Engineer: This site on a TonB C-terminal domain-containing protein from Flavobacterium mixes charged and polar groups with aromatic and aliphatic ones, across helices, strands and loops. How does a nanobody cover the greasy parts while satisfying the polar ones?

The target sequence is MKNYLFLFLCLLTQNLFSQENVDKKALKKEYFTTAEIDVKPEFPGGGEKMYSFIAKNYKIPESKEKIIGKIYIVFIVETDGSILDVKITKDIGHGTGEEAIRVIKMFPKWKPGEKNGEKVRVQYQIPISIN

The starting nanobody is DVQLVESGGGSVQAGGSLRLSCAASGRTDSIFSRAWFRQAPGKEREFVVAILMYDDSTSYADSVKGRFTISVDNAKDTVYLQMNSLKPEDTAVYYCAAEAPPDGDSDQKDYWGLGTQVTVSS

This is the structural model for those sequences.
């Protein structure tokens, strides 16, 4: 008869470590909407400073057609304030969305959002208007 | 800017259902999210549900999951809260909320309705 007691104890410890790792990964994927949290994430100096930054750095693409409309952008503000996963959800076209992504990626670190006194990952949305 | 008007509140017995409505007017094309909050007497206002306008993703408070459902009618700029299996603990003033930038794309701002009373008797 083999020594199954030793093998059983080894399998038990391996299962416990595997379960913990799965739980950590699942928790790390979650993010909150701005409505769910206590303190919203904030560009340094507030939203007025954010739009001034965008206006200063955004270069309207050249086009034969007049470019007018709104570009909608969504991104994640991490717990350290870094900006990740920048996506355009509505675009005008003519390269306007690509230019928006470039400018958003230039953002300084934000003040992260908070829930129950803890820094949390938050999905944030902004429009950019071209008039 | 943005105005929000709730309707559909009232009194029901426990186990009953109500449907709240929140009509938005003004700069509704700028709204990023719609939400419901509630405030019971002597308690802080609490989050109930939110919906993101760009992809219709939703987030519910644990206390209402499986009982409450948010939906949107974009043609009417109106969100609904279907409340099923109501409990006395759901008694509160229900507020709808929206997030949008002010005119000129300056800061994001929270807009609130005046609230609608929901009373659930045992």
């Amino acid at each position: 008869m083999k020594n199954y007691l030793f093998l059983f104890l080894c399998l038990l410890t391996q299962n416990l470590f595997s379960q913990e790792n799965v739980d950590k990964k699942a928790l790390k994927k979650e993010y909150f909407t701005t409505a769910e949290i206590d303190v919203k994430p904030e560009f340094p100096g507030g939203g007025e400073k954010m739009y001034s930054f965008i206006a200063k750095n955004y270069k309207i693409p050249e086009s034969k057609e007049k470019i007018i409309g709104k570009i909608y952008i969504v991104f994640i503000v991490e717990t350290d304030g870094s900006i990740l996963d920048v996506k355009i959800t509505k675009d005008i076209g003519h390269g306007t969305g690509e230019e928006a992504i470039r400018v958003i990626k230039m953002f300084p670190k934000w003040k992260p959002g908070e829930k129950n006194g803890e820094k949390v990952r938050v999905q944030y949305q902004i429009p950019i208007s071209i008039n | 800017d943005v105005q929000l008007v709730e309707s559909g509140g009232g009194s029901v017995q426990a186990g009953g259902s109500l449907r709240l409505s929140c009509a938005a007017s003004g700069r509704t094309d700028s709204i990023f999210s719609r939400a419901w909050f509630r405030q019971a007497p002597g308690k802080e206002r609490e989050f109930v549900v939110a919906i993101l306008m760009y992809d219709d993703s939703t987030s519910y408070a644990d206390s209402v999951k499986g009982r409450f459902t948010i939906s949107v009618d974009n043609a009417k700029d109106t969100v609904y809260l279907q409340m099923n299996s109501l409990k006395p603990e759901d008694t509160a003033v229900y507020y709808c909320a929206a997030e949008a930038p002010p005119d000129g794309d300056s800061d994001q701002k929270d807009y609130w309705g005046l609230g609608t009373q929901v009373t659930v008797s045992s």

Analyst: Every structure and outcome here is computed, and none is measured. Numbering is sequential along each chain, not by an antibody scheme.

Engineer: The first design makes E99W and S106H in the binder's CDR3. What happens?

Analyst: Predicted affinity falls. Binder E99 hydrogen-bonds to target T34 and forms a salt bridge with target K40, while binder S106 only grazes the surface. The variant has no reliable pose. Losing the charge pair is a plausible cause, though the histidine may contribute.

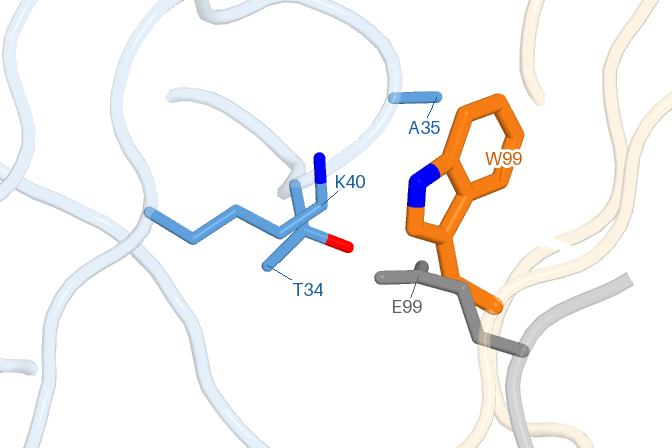
E99W is shown with the old side chain in gray, the new one in orange, and target T34, A35 and K40 in blue. Only one of the repeated predictions is pictured each time, with dashes for its possible hydrogen bonds; the description keeps to bonds found in a majority of the models.

Engineer: What about Y54E, in CDR2?

Analyst: It is predicted to be very harmful. The tyrosine lies against target V74, T89 and Q125 and hydrogen-bonds to Q123. With glutamate, no dependable binding mode emerges, probably because a charged group is a poor substitute for a broad ring on this partly nonpolar surface.

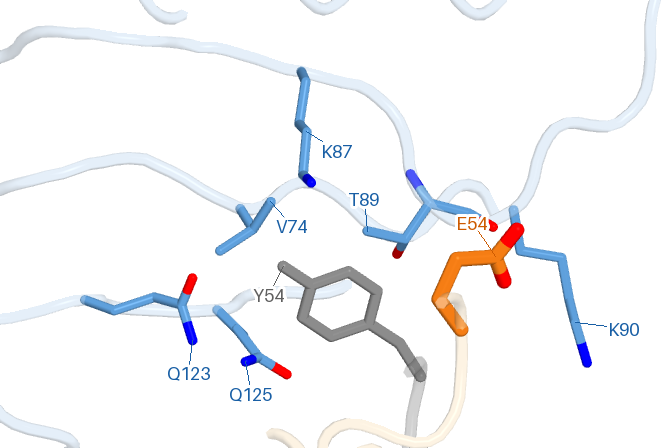
Y54E is shown near target V74, T89, Q123 and Q125.

Engineer: And S106L with D107V in CDR3?

Analyst: Predicted affinity decreases. Binder S106 brushes target G47, E48 and Y51, and binder D107 hydrogen-bonds to the G47 backbone. Neither replacement side chain can hydrogen-bond, which may matter here, but the variant's placement is too uncertain to tell.

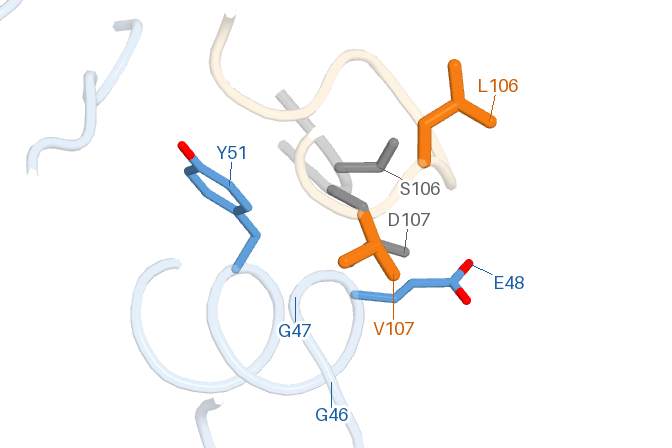
S106L and D107V, laid onto the earlier pose, are shown with target G46, G47, E48 and Y51.

Engineer: How does F32Y in CDR1 fare alongside E99R?

Analyst: Predicted affinity falls sharply. Binder F32 rests on target Q125, I126 and P127, and tyrosine adds a hydroxyl to that ring. Arginine would put a positive charge where E99 pairs with target K40. Repulsion is a reasonable suspect, but there is no trustworthy pose and the changes aren't separated.

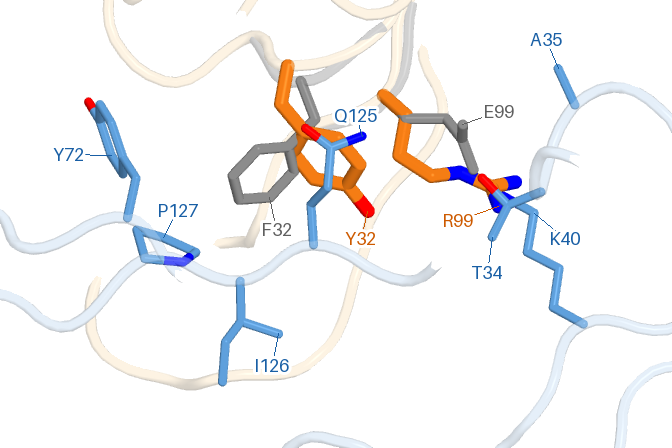
E99R and F32Y, laid onto the earlier pose, are shown with target T34, K40, Q125, I126 and P127.

Engineer: What do S59V in CDR2 and S106N in CDR3 do?

Analyst: The pair is predicted to be helpful, and becomes the running best. Valine gives up serine's hydrogen bond to target E36 but still packs against it. Asparagine settles against target G46 and E48, and its backbone hydrogen-bonds to that of G47. Elsewhere, binder Y54 and D107 lose their hydrogen bonds. The closer fit at 106 may outweigh this, though neither change can be credited alone.

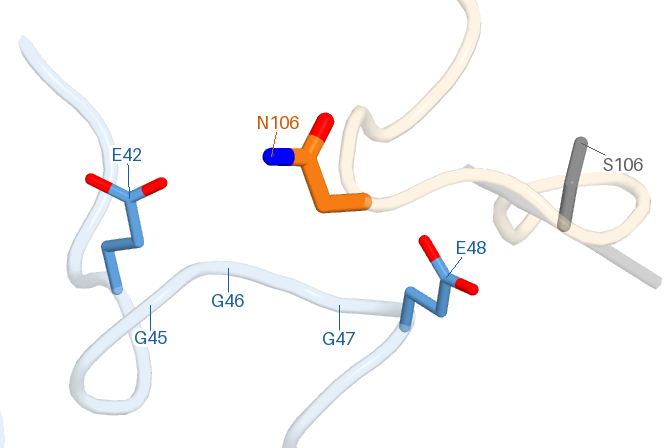
S106N is shown with target G46, G47 and E48, with the old binder laid onto the new pose.

Engineer: On that background, what about S33W in CDR1 and A100G in CDR3?

Analyst: Predicted affinity rises substantially, and both carry forward. Serine hardly reaches target A35, whereas tryptophan covers T34 and A35 and hydrogen-bonds to T34. Its large ring and polar NH seem suited to that small, partly polar patch. Binder F32 also gains contact with target Y72. Position 100 has no lasting contact either way, but glycine could help by altering the loop.

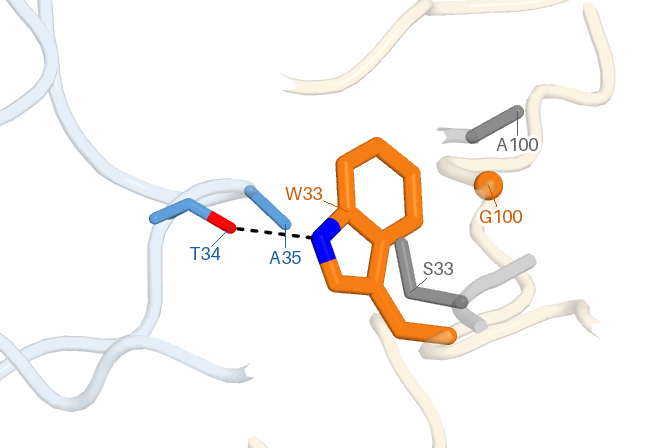
S33W and A100G are shown with target T34 and A35.

Engineer: Next is S30K in CDR1 with Y54I.

Analyst: Together they are predicted to be strongly harmful. Binder S30 hydrogen-bonds to target Y72, while the lysine merely skims target K70, a like charge. In the running best, binder Y54 packs against target V74, T89 and Q123 and again hydrogen-bonds to Q123. Isoleucine packs only against Q125. Either change could account for the drop.

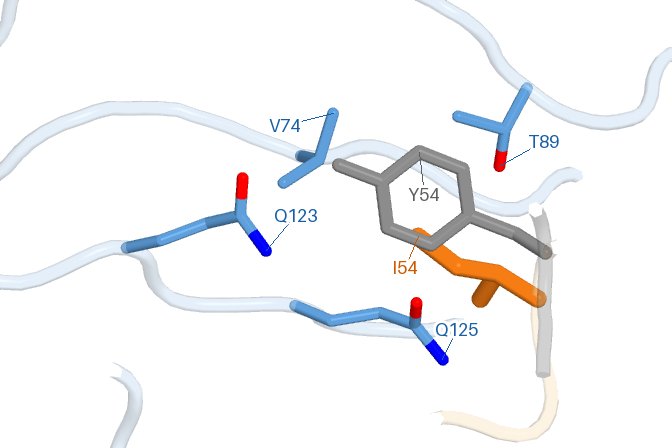
Y54I is shown with target V74, T89, Q123 and Q125.

Engineer: And D29G in CDR1 with Y54R?

Analyst: Predicted affinity decreases steeply. Glycine loses the aspartate's faint contact with target Y72. Arginine keeps only target T89 from the tyrosine's partners, suggesting that length and hydrogen-bond donors cannot replace the ring, although the glycine may share the blame.

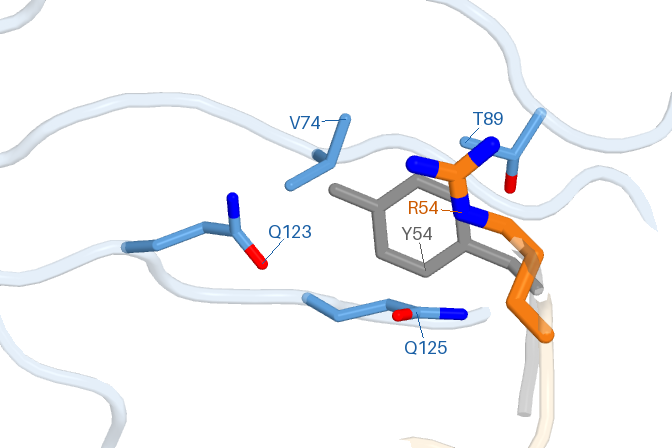
Y54R is shown with target V74, T89, Q123 and Q125.

Engineer: What follows from V59E with E99F?

Analyst: A large fall in predicted affinity. Glutamate would place a negative charge where binder V59 meets target E36, and phenylalanine cannot supply E99's bonds to target T34 and K40. Both look unfavorable, but with no credible pose this remains inference.

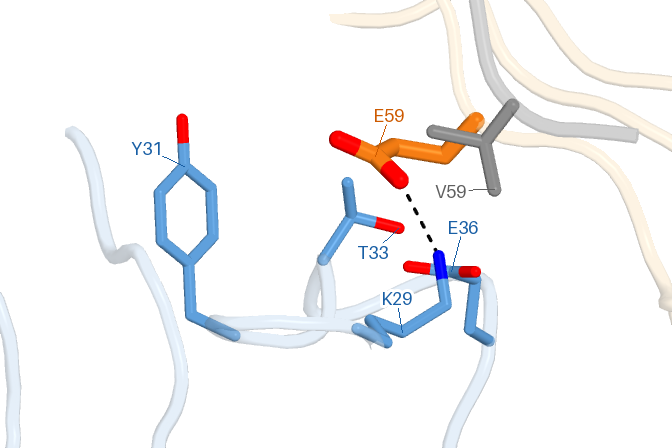
V59E is shown with target K29, Y31, T33 and E36.

Engineer: How about L52F and Y54F, both in CDR2?

Analyst: This design is predicted to be very harmful. Position 52 contacts target T33 with either side chain. Binder F54 packs against target T89 and Q125, but loses V74 and the bond to Q123, and binder P101 leaves target P127. The missing hydroxyl may matter, or the added bulk at 52 may shift the fit.

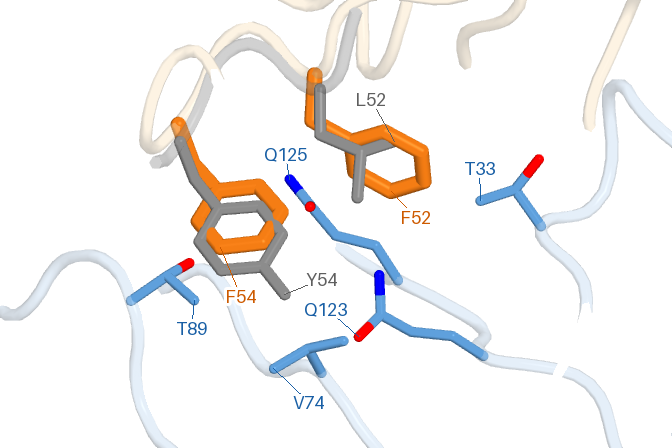
Y54F and L52F are shown with target T33, V74, T89, Q123 and Q125.

Engineer: What about Y54V with D105Y in CDR3?

Analyst: Predicted affinity decreases. Valine retains only target T89. Position 105, previously without a stable contact, now lays a ring against target Y51 and makes a backbone hydrogen bond with target E48. Those additions apparently fail to cover the loss at 54, and their separate value is unknown.

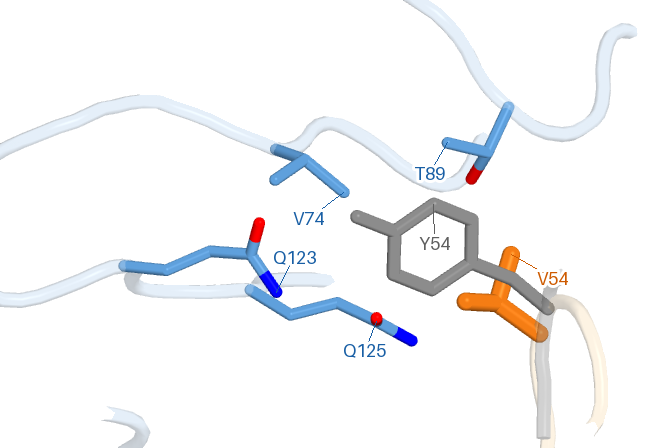
Y54V is shown with target V74, T89, Q123 and Q125.

Engineer: And Y54M by itself?

Analyst: The change is predicted to be harmful. Methionine only glances off target V74, T89, Q123 and Q125, and the hydrogen bond is gone. Hydrophobicity alone seems insufficient. A flat ring with a polar tip appears to fit best, consistent with every replacement at 54.

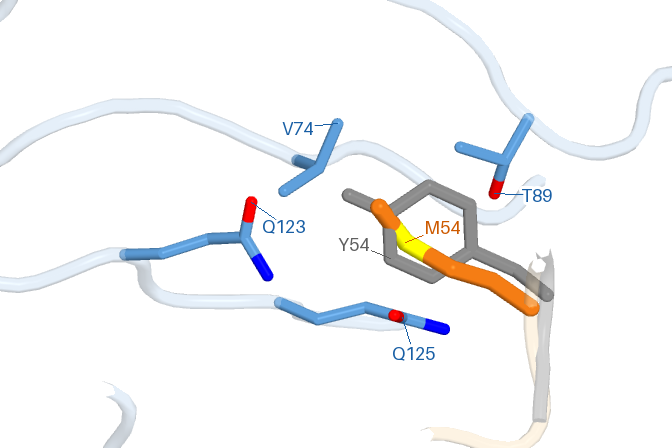
Y54M is shown with target V74, T89, Q123 and Q125.

Engineer: What does S30G do in CDR1?

Analyst: Predicted affinity increases, giving a new running best. Serine's hydrogen bond to target Y72 disappears, leaving only a light touch, so the contacts don't explain the gain. Glycine might let the loop adopt a more comfortable shape.

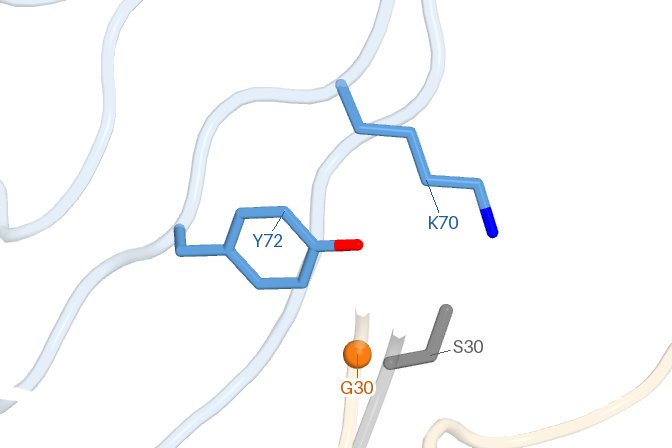
S30G is shown with target K70 and Y72.

Engineer: And Q108N in CDR3?

Analyst: It is predicted to be helpful and is kept. Glutamine packs against target Y124 and hydrogen-bonds to the backbone of target Q125. Asparagine, one carbon shorter, gives up the packing but keeps the bond, while binder D105 gains contact with target Y51. The shorter amide may let the loop sit closer.

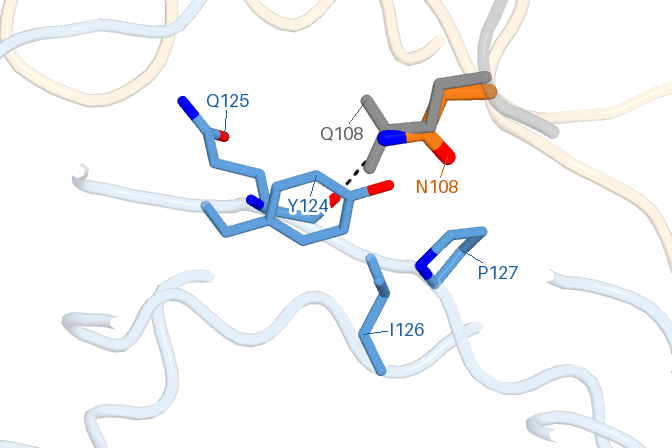
Q108N is shown with target Y124, Q125, I126 and P127.

Engineer: What happens with D29M and N108D?

Analyst: Predicted affinity falls markedly. Methionine loses the aspartate's slight contact with target Y72. Binder D108 hydrogen-bonds to target Y124 instead of the Q125 backbone, possibly because a carboxylate lacks the amide's donor. Despite some new packing elsewhere, binder P102 and D105 leave target Y51, and P102 also leaves P127. CDR3 seems to be displaced, though the change at 29 may contribute.

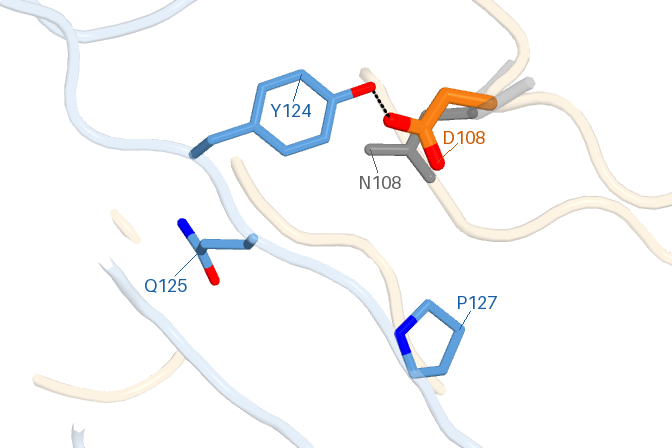
N108D is shown with target Y124, Q125 and P127.

Engineer: Which design is best overall?

Analyst: The one carrying S30G, S33W, S59V, A100G, S106N and Q108N. Its predicted affinity is far above that of the start, and its interface is modelled with confidence.

Its sequence is DVQLVESGGGSVQAGGSLRLSCAASGRTDGIFWRAWFRQAPGKEREFVVAILMYDDSTVYADSVKGRFTISVDNAKDTVYLQMNSLKPEDTAVYYCAAEGPPDGDNDNKDYWGLGTQVTVSS

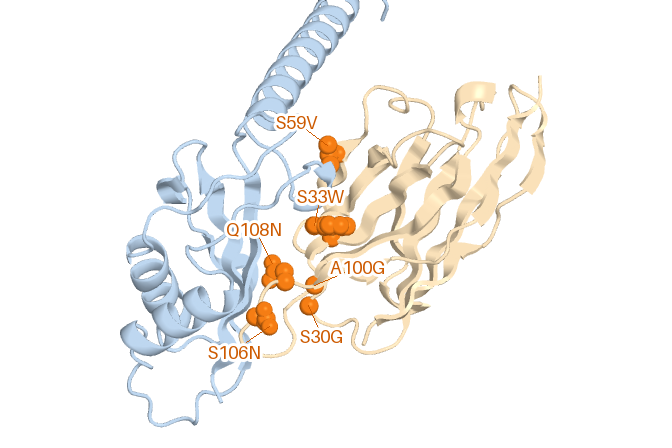
The final complex shows the target in pale blue, the binder in pale orange, and side chains that differ from the start as orange spheres.

Engineer: So what does this target want from a binder?

Analyst: The predictions favor aromatic rings with well-placed polar groups. Binder Y54 covers target T89 and Q125 and bonds to Q123, binder W33 covers target T34 and A35, and binder F32 meets target Y72, Q125 and I126. The framework's F37 and F47 add packing at target A35, and CDR3's P101 and P102 at target P127.

They also favor acids at binder 99 and 110 to pair with target K40, a short amide at 108 for the target's Q125 backbone, and glycine at 30. Valine at 59, glycine at 100 and asparagine at 106 are supported only as parts of pairs.

They argue most clearly against replacing binder Y54. With less certainty, since these changes came paired, they disfavor removing the acid at 99, putting like charges beside target K40, E36 or K70, making both 106 and 107 hydrophobic, and turning the amide at 108 into an acid.